Biochemist: The target is a GGDEF domain-containing protein from Methylomonas: MDIDRFKRINDSYGHIIGDNVIKFVASLMCQFAFPHHHVARYGGEELAIIMPDTTLEEAREICENIRAAMEKSHLRRKANNEVIGIVTISIGIARLQCGENVENFIIRADKALYQAKENGRNRVVC

The starting nanobody, numbered sequentially along its chain, is: EVQLAESGGGLVEPGGSLRLSCAASGRTSSIEFMGWGRQAPGKQRELVATISRDGSPIYVDSVKGRFTISRDNAKNTVYLQMNSLKPEDTAVYYCNALNAELDDINNNSWGQGTQVTVSS

The two are predicted to dock like this:
């Protein structure tokens, strides 16, 4: 998953606030993920959940709930309790196929993420 | 640090109702989401519902139309009104709080749980 328009966040509020937005997204992912799922930062503004023992339908529901929660979030700066606006995320999902190597698995997830961004952002694509 | 205390669980017949409560204490001023997860025997814990500080709820599909989440920000308390209960709603229900303060990354708290049993 990828934070929508993250460069604008950094340009508007600086890299410290941008990094803290990433941390909040990770915390939100941990709230919705099952205890056996693994939440990780994948690159600068990209995040990933590895979901063992999870159906595609379950994964879609979890990801949609994360997306919806992020859309409803009022992120605040500590110094003045100021809300920094609406931050959304785009999510691509892939399910590991039998015999598939890691590179192809990641490529299919990246393609789904790209489609989410191309279709207007703030959405989940499988 | 946030402390969560659940109450209101119990035994009810199918079609019945229960109301869960959870009070938060400690560092509560930046709690953005309060909510509920549940874990049935032999299953993984799943989110049930969460509600933002401004009162915007999110429900999983299995409970939409039957459960209503609400919160009282003055009391730092979240409520889950569970109507039309079914045997498949039987689980331990856990309270959850998520802090949206951008200076703190350790902001996800869970309670000890309250048992809900739906049985004829």
């Amino acid at each position: 998953m990828d934070i929508d328009r993250f460069k604008r966040i950094n340009d508007s509020y600086g890299h410290i606030i941008g990094d803290n937005v990433i941390k909040f997204v990770a915390s939100l992912m941990c709230q919705f993920a099952f205890p056996h799922h693994h939440v990780a930062r994948y690159g600068g503004e990209e995040l990933a959940i590895i979901m063992p023992d999870t159906t595609l339908e379950e994964a879609r529901e979890i990801c949609e709930n994360i997306r919806a929660a992020m859309e409803k979030s009022h992120l605040r700066r500590k110094a003045n309790n100021e809300v920094i606006g609406i931050v959304t995320i785009s999510i691509g999902i892939a399910r590991l196929q039998c015999g598939e190597n890691v590179e192809n698995f990641i490529i299919r997830a990246d393609k789904a993420l790209y489609q989410a961004k191309e279709n207007g952002r703030n959405r989940v694509v499988c | 640090e946030v402390q969560l205390a659940e109450s209101g669980g119990g035994l009810v017949e199918p079609g019945g109702s229960l109301r869960l409560s959870c009070a938060a204490s400690g560092r509560t001023s930046s709690i953005e989401f309060m909510g509920w997860g549940r874990q049935a025997p032999g299953k993984q814990r799943e989110l049930v519902a969460t509600i933002s500080r401004d009162g915007s709820p999110i429900y999983v599909d299995s409970v939409k139309g039957r459960f209503t989440i609400s919160r009282d920000n003055a009391k730092n308390t979240v409520y889950l009104q569970m109507n039309s209960l079914k045997p498949e709603d039987t689980a331990v229900y856990y309270c959850n709080a998520l802090n949206a303060e951008l200076d703190d990354i350790n902001n996800n708290s869970w309670g000890q749980g309250t048992q809900v049993t739906v049985s004829s």

Structural biologist: All the structures and binding effects here are computed rather than measured.

Biochemist: The first candidate has L102H and D103Q in CDR3. L102 nestles among target N20, V21, L75, R76 and I84, while D103 touches K78. What happens?

Structural biologist: The pair is predicted to impair binding severely, and no reliable pose emerges. Histidine may suit leucine's largely hydrophobic site poorly, though either substitution could be responsible.

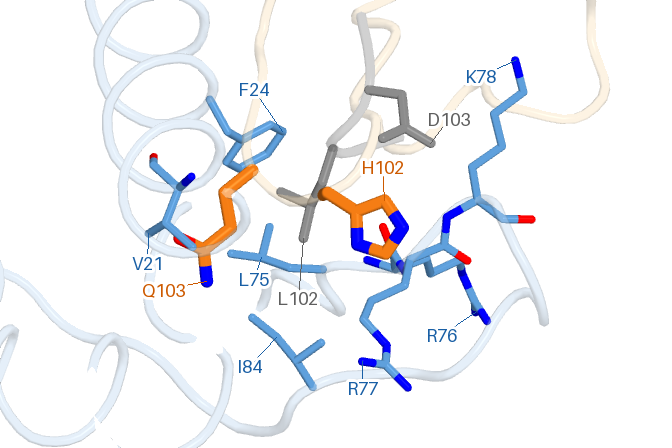
L102H and D103Q overlaid on the parent pose near target V21, L75 and K78, with old side chains gray, new ones orange and target residues blue. Only one of the repeated predictions is pictured each time, with dashes for its possible hydrogen bonds; the discussion ignores those that don't recur across predictions.

Biochemist: What about L98Q? This CDR3 leucine lies against target F24, S27, L28 and Q31.

Structural biologist: It scores about level with the parent sequence, which stays. Glutamine still touches F24 and L28 and hydrogen-bonds to S27, perhaps offsetting the lost hydrophobicity.

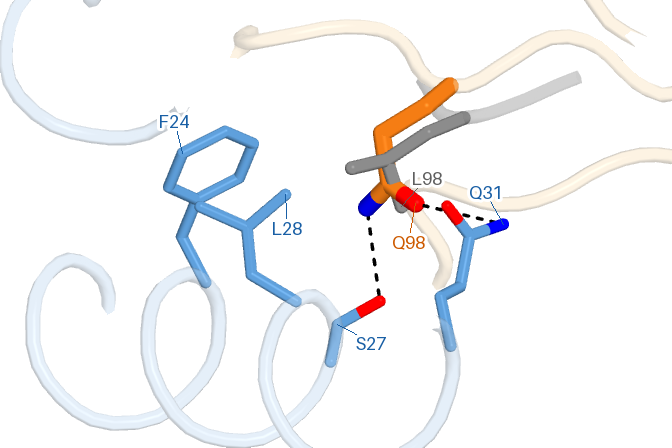
L98Q beside target F24, S27, L28 and Q31.

Biochemist: And T50L with I105L? T50 in CDR2 grazes target Q31 and F32, and I105 in CDR3 rests on K23.

Structural biologist: Predicted binding is essentially unchanged, so neither is kept. L50 settles against F32, but L105 loosens from K23 and binder L98 loses S27, so the effects may cancel.

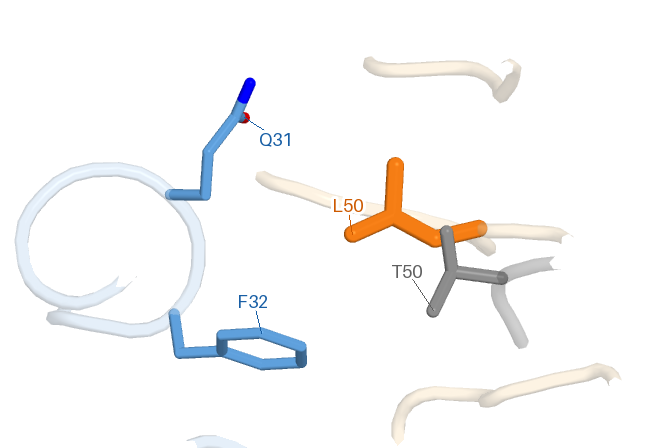
T50L near target Q31 and F32.

Biochemist: Suppose the leucine on target F24, S27, L28 and Q31 becomes proline, L98P?

Structural biologist: That is predicted to weaken binding, and the nanobody cannot be placed with confidence. Since glutamine is tolerated, proline's constrained backbone or shorter reach is the likely problem.

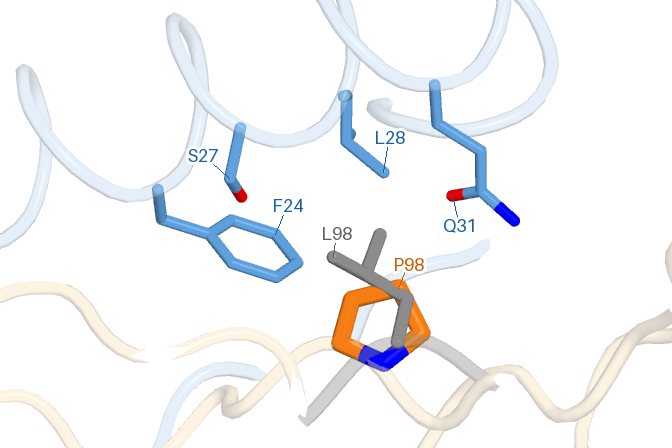
L98P beside target F24, S27, L28 and Q31.

Biochemist: Next come L102F, in the site around target V21 and L75, and N107L, replacing a CDR3 asparagine that hydrogen-bonds to S27.

Structural biologist: This candidate scores below the parent sequence, and its pose is uncertain. The ring may fit poorly, and leucine cannot make asparagine's side-chain hydrogen bond, but the effects are not separated.

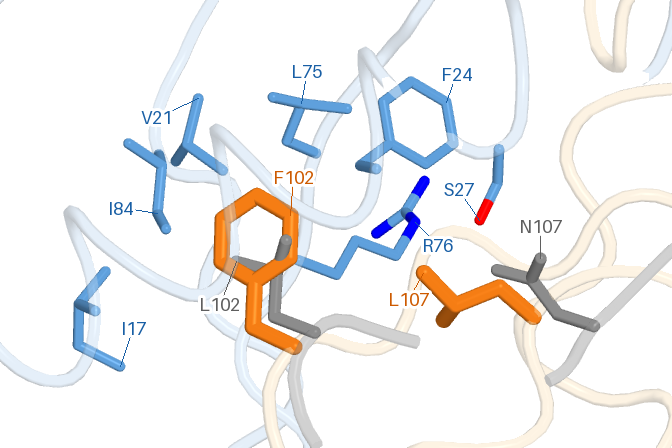
L102F and N107L near target V21, S27 and L75.

Biochemist: How does I105P fare, at the isoleucine resting on target K23?

Structural biologist: It is predicted to improve binding and joins the parent sequence. Proline keeps the K23 contact. In the framework, E46 gains target P35, L47 gains Q31, and K64 forms a salt bridge with target E61, while Q44 loses H36. Binder L98 also loses S27. Proline may stiffen CDR3 and shift how the nanobody sits.

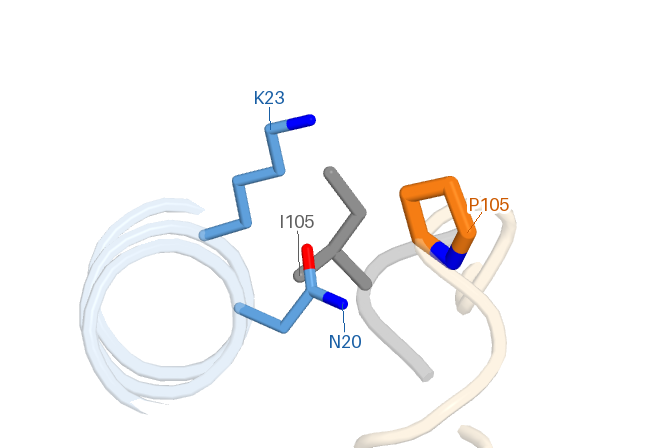
I105P beside target N20 and K23.

Biochemist: Now R53Q, S56A, L98V and L102K. In CDR2, R53 sits near the like-charged target R76 and S56 hydrogen-bonds to K72. L98 touches F24 and L28, and L102 fills its site by V21 and L75.

Structural biologist: Together they are predicted to destabilize the complex greatly, leaving no trustworthy pose. Lysine in a hydrophobic site near target arginines is one plausible cause.

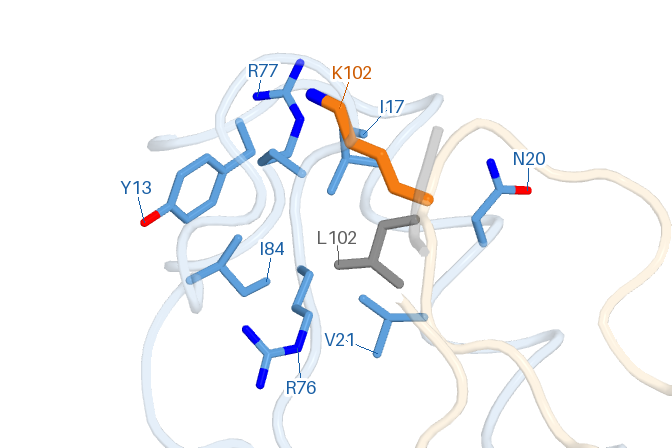
L102K overlaid on the parent pose near target I17, V21, R76 and I84.

Biochemist: What does F33K do in CDR1, where phenylalanine now touches target L28 and A69?

Structural biologist: It is predicted to bind worse. Lysine keeps both contacts and hydrogen-bonds to S73 and the A69 backbone, but the framework loses target P35 and the salt bridge to E61. The new bonds apparently cannot replace an aromatic ring.

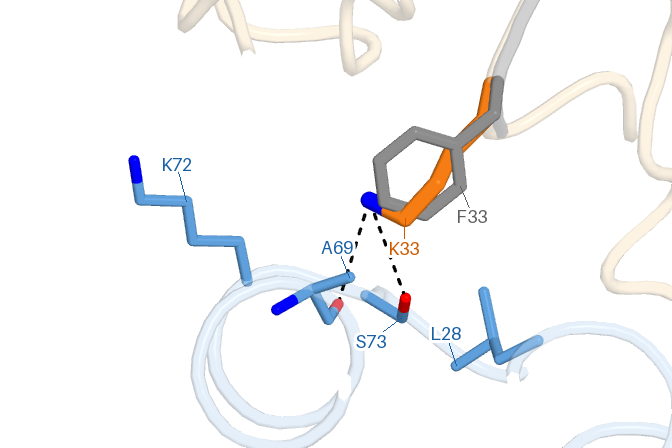
F33K among target L28, A69, K72 and S73.

Biochemist: And F33W at that spot, with E101D in CDR3, where glutamate leans on target K78?

Structural biologist: This pair is predicted to strengthen binding, and both are carried forward. W33 lies against A69 and K72 and hydrogen-bonds to S73, while D101 only brushes R76, R77 and K78. Binder R27 is also no longer near the like-charged K78. Tryptophan may help by combining a ring with a hydrogen-bond donor, though its share is not isolated.

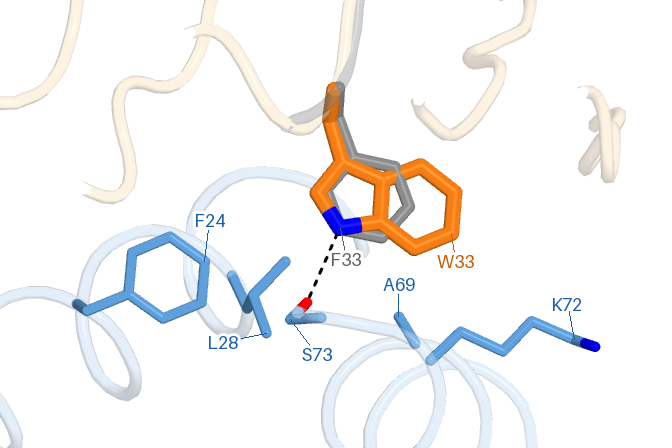
F33W among target L28, A69, K72 and S73.

Biochemist: Consider E32R, I58L, A100P and L102Y. Binder E32 hydrogen-bonds to target H74, and I58 touches target F32. A100 and L102 both make backbone hydrogen bonds with R76.

Structural biologist: The candidate scores far below the parent sequence, with no dependable pose. Proline lacks an amide hydrogen and could disrupt the backbone pairing, while arginine adds positive charge by a basic loop. Neither can be singled out.

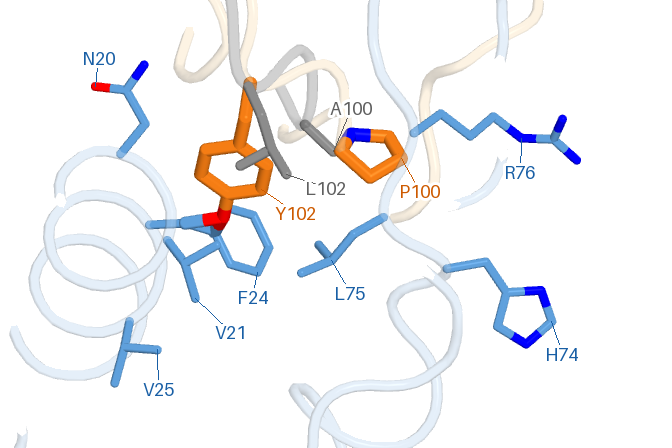
L102Y and A100P near target V21, F24, L75 and R76.

Biochemist: What about W33F, N99S, D103Y and P105G? W33 hydrogen-bonds to target S73 and D103 now forms a salt bridge with R77. N99 skims F24, and P105 skims N20 and K23.

Structural biologist: They are predicted to impair binding. F33 returns to L28 and A69 without the hydrogen bond, and Y103 touches K78 without the salt bridge. S99 and G105 remain peripheral. The lost polar contacts and a more flexible loop may all contribute.

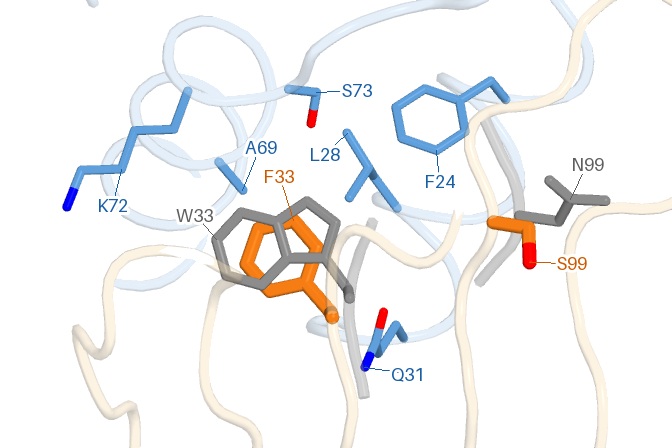
W33F and N99S near target F24, A69 and S73.

Biochemist: Then W33V, T50W, L98Q and A100V? W33 meets target A69, K72 and S73, T50 meets F32, L98 meets F24 and L28, and A100 pairs with the R76 backbone.

Structural biologist: The set is predicted to bind worse. W50 reaches F32, A69 and K72, and Q98 hydrogen-bonds to S27, but V33 makes only glancing contact and V100 loses L75 and the backbone pairing. Those losses probably outweigh the gains.

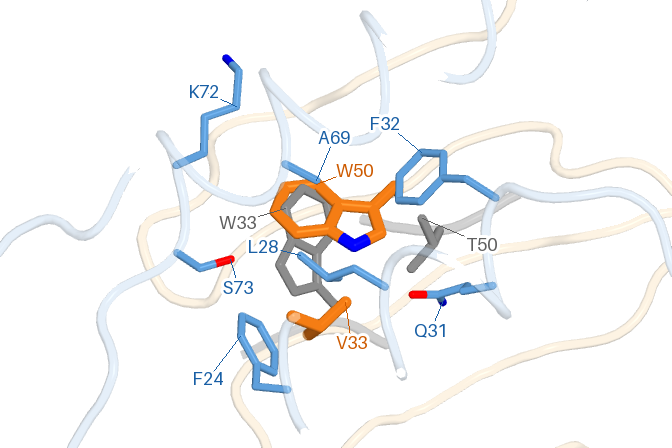
T50W and W33V near target F32, A69, K72 and S73.

Biochemist: How about L102N and D103H? The leucine contacts target I17, N20, V21, L75, R76 and I84, and the aspartate binds R77 and K78.

Structural biologist: They are predicted to weaken binding sharply. N102 still hydrogen-bonds to N20 and R76 but loses the hydrophobic contacts, and H103 touches K78 without the R77 salt bridge. Hydrogen bonds alone seem insufficient here.

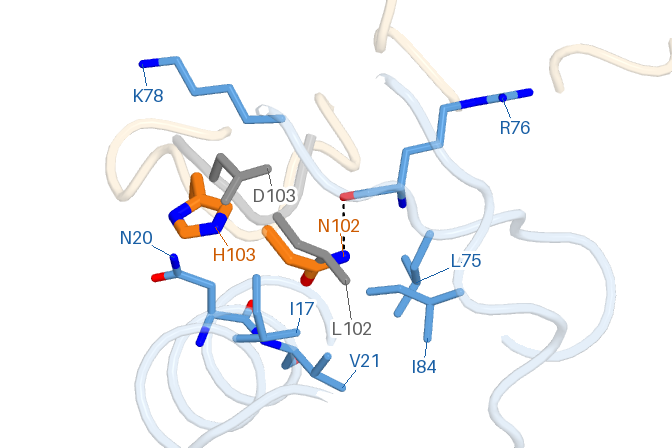
L102N and D103H near target N20, V21, R76 and K78.

Biochemist: Take S56D, L98M, N107F and N108E. S56 touches target K72, L98 touches F24 and L28, N107 hydrogen-bonds to S27, and N108 has no steady partner.

Structural biologist: These are predicted to stabilize the complex, and all enter the parent sequence. F107 spreads over N20, K23 and F24, M98 meets F24 and S27, D56 stays against K72, and E108 grazes Q31. Broader coverage of the F24 helix and an acid beside K72 could both help, but the credit is shared.

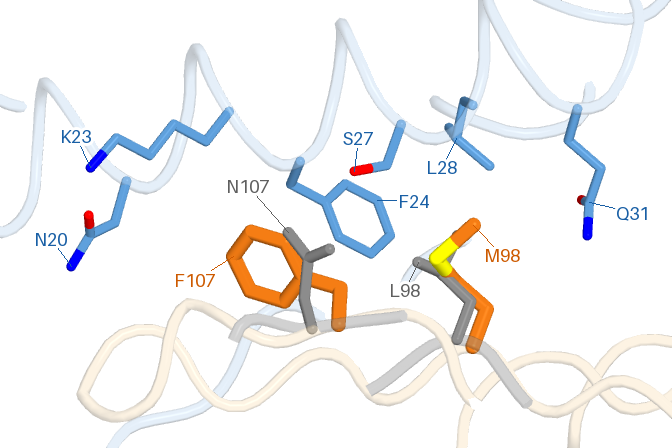
L98M and N107F along target N20, K23, F24 and S27.

Biochemist: And L102Y alone, replacing the leucine among target I17, N20, V21, L75 and I84?

Structural biologist: It scores below the parent sequence. Tyrosine keeps the backbone hydrogen bonds and adds a hydrogen bond to R77, while binder D104 gains a salt bridge with K78. However, tyrosine loses the close fit against N20 and V21, suggesting that leucine's shape matters more than the additions.

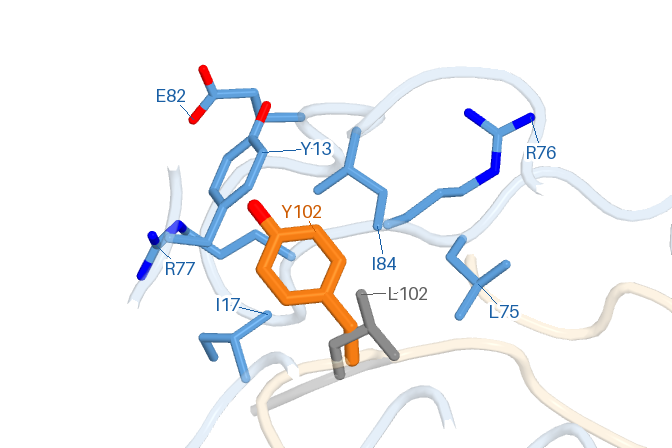
L102Y among target I17, L75, R76, R77 and I84.

Biochemist: Which design comes out best overall?

Structural biologist: The one carrying F33W, S56D, L98M, E101D, I105P, N107F and N108E is predicted to bind far better than the start, with moderate confidence in its interface: EVQLAESGGGLVEPGGSLRLSCAASGRTSSIEWMGWGRQAPGKQRELVATISRDGDPIYVDSVKGRFTISRDNAKNTVYLQMNSLKPEDTAVYYCNAMNADLDDPNFESWGQGTQVTVSS

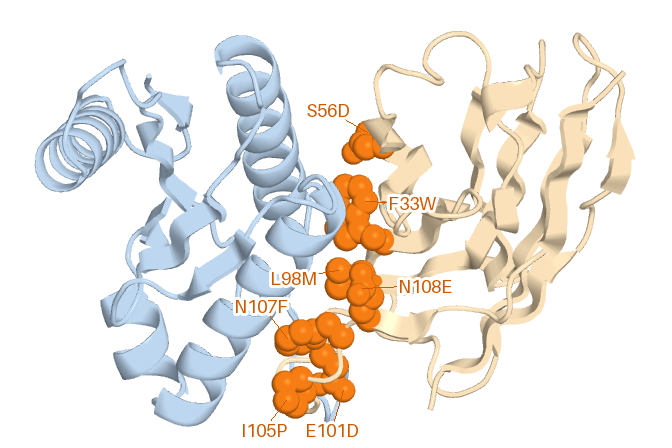
The final complex, with the target pale blue, the nanobody pale orange and side chains that differ from the start as orange spheres.

Biochemist: So what does this target want from a binder?

Structural biologist: The predictions favor leucine at 102, fitted among target I17, V21, L75 and I84. Every candidate replacing it scores lower, although only tyrosine is tried alone. They also favor keeping the backbone pairing of A100 and L102 with target R76, aspartate at 103 facing R77 and K78, and proline at 105.

With less certainty, because the substitutions come in groups, they favor tryptophan at 33 by target A69, K72 and S73, methionine at 98 and phenylalanine at 107 over F24, and aspartate at 56 beside K72. They argue against proline at 98, lysine at 33, and trading a close hydrophobic fit at 102 for extra hydrogen bonds.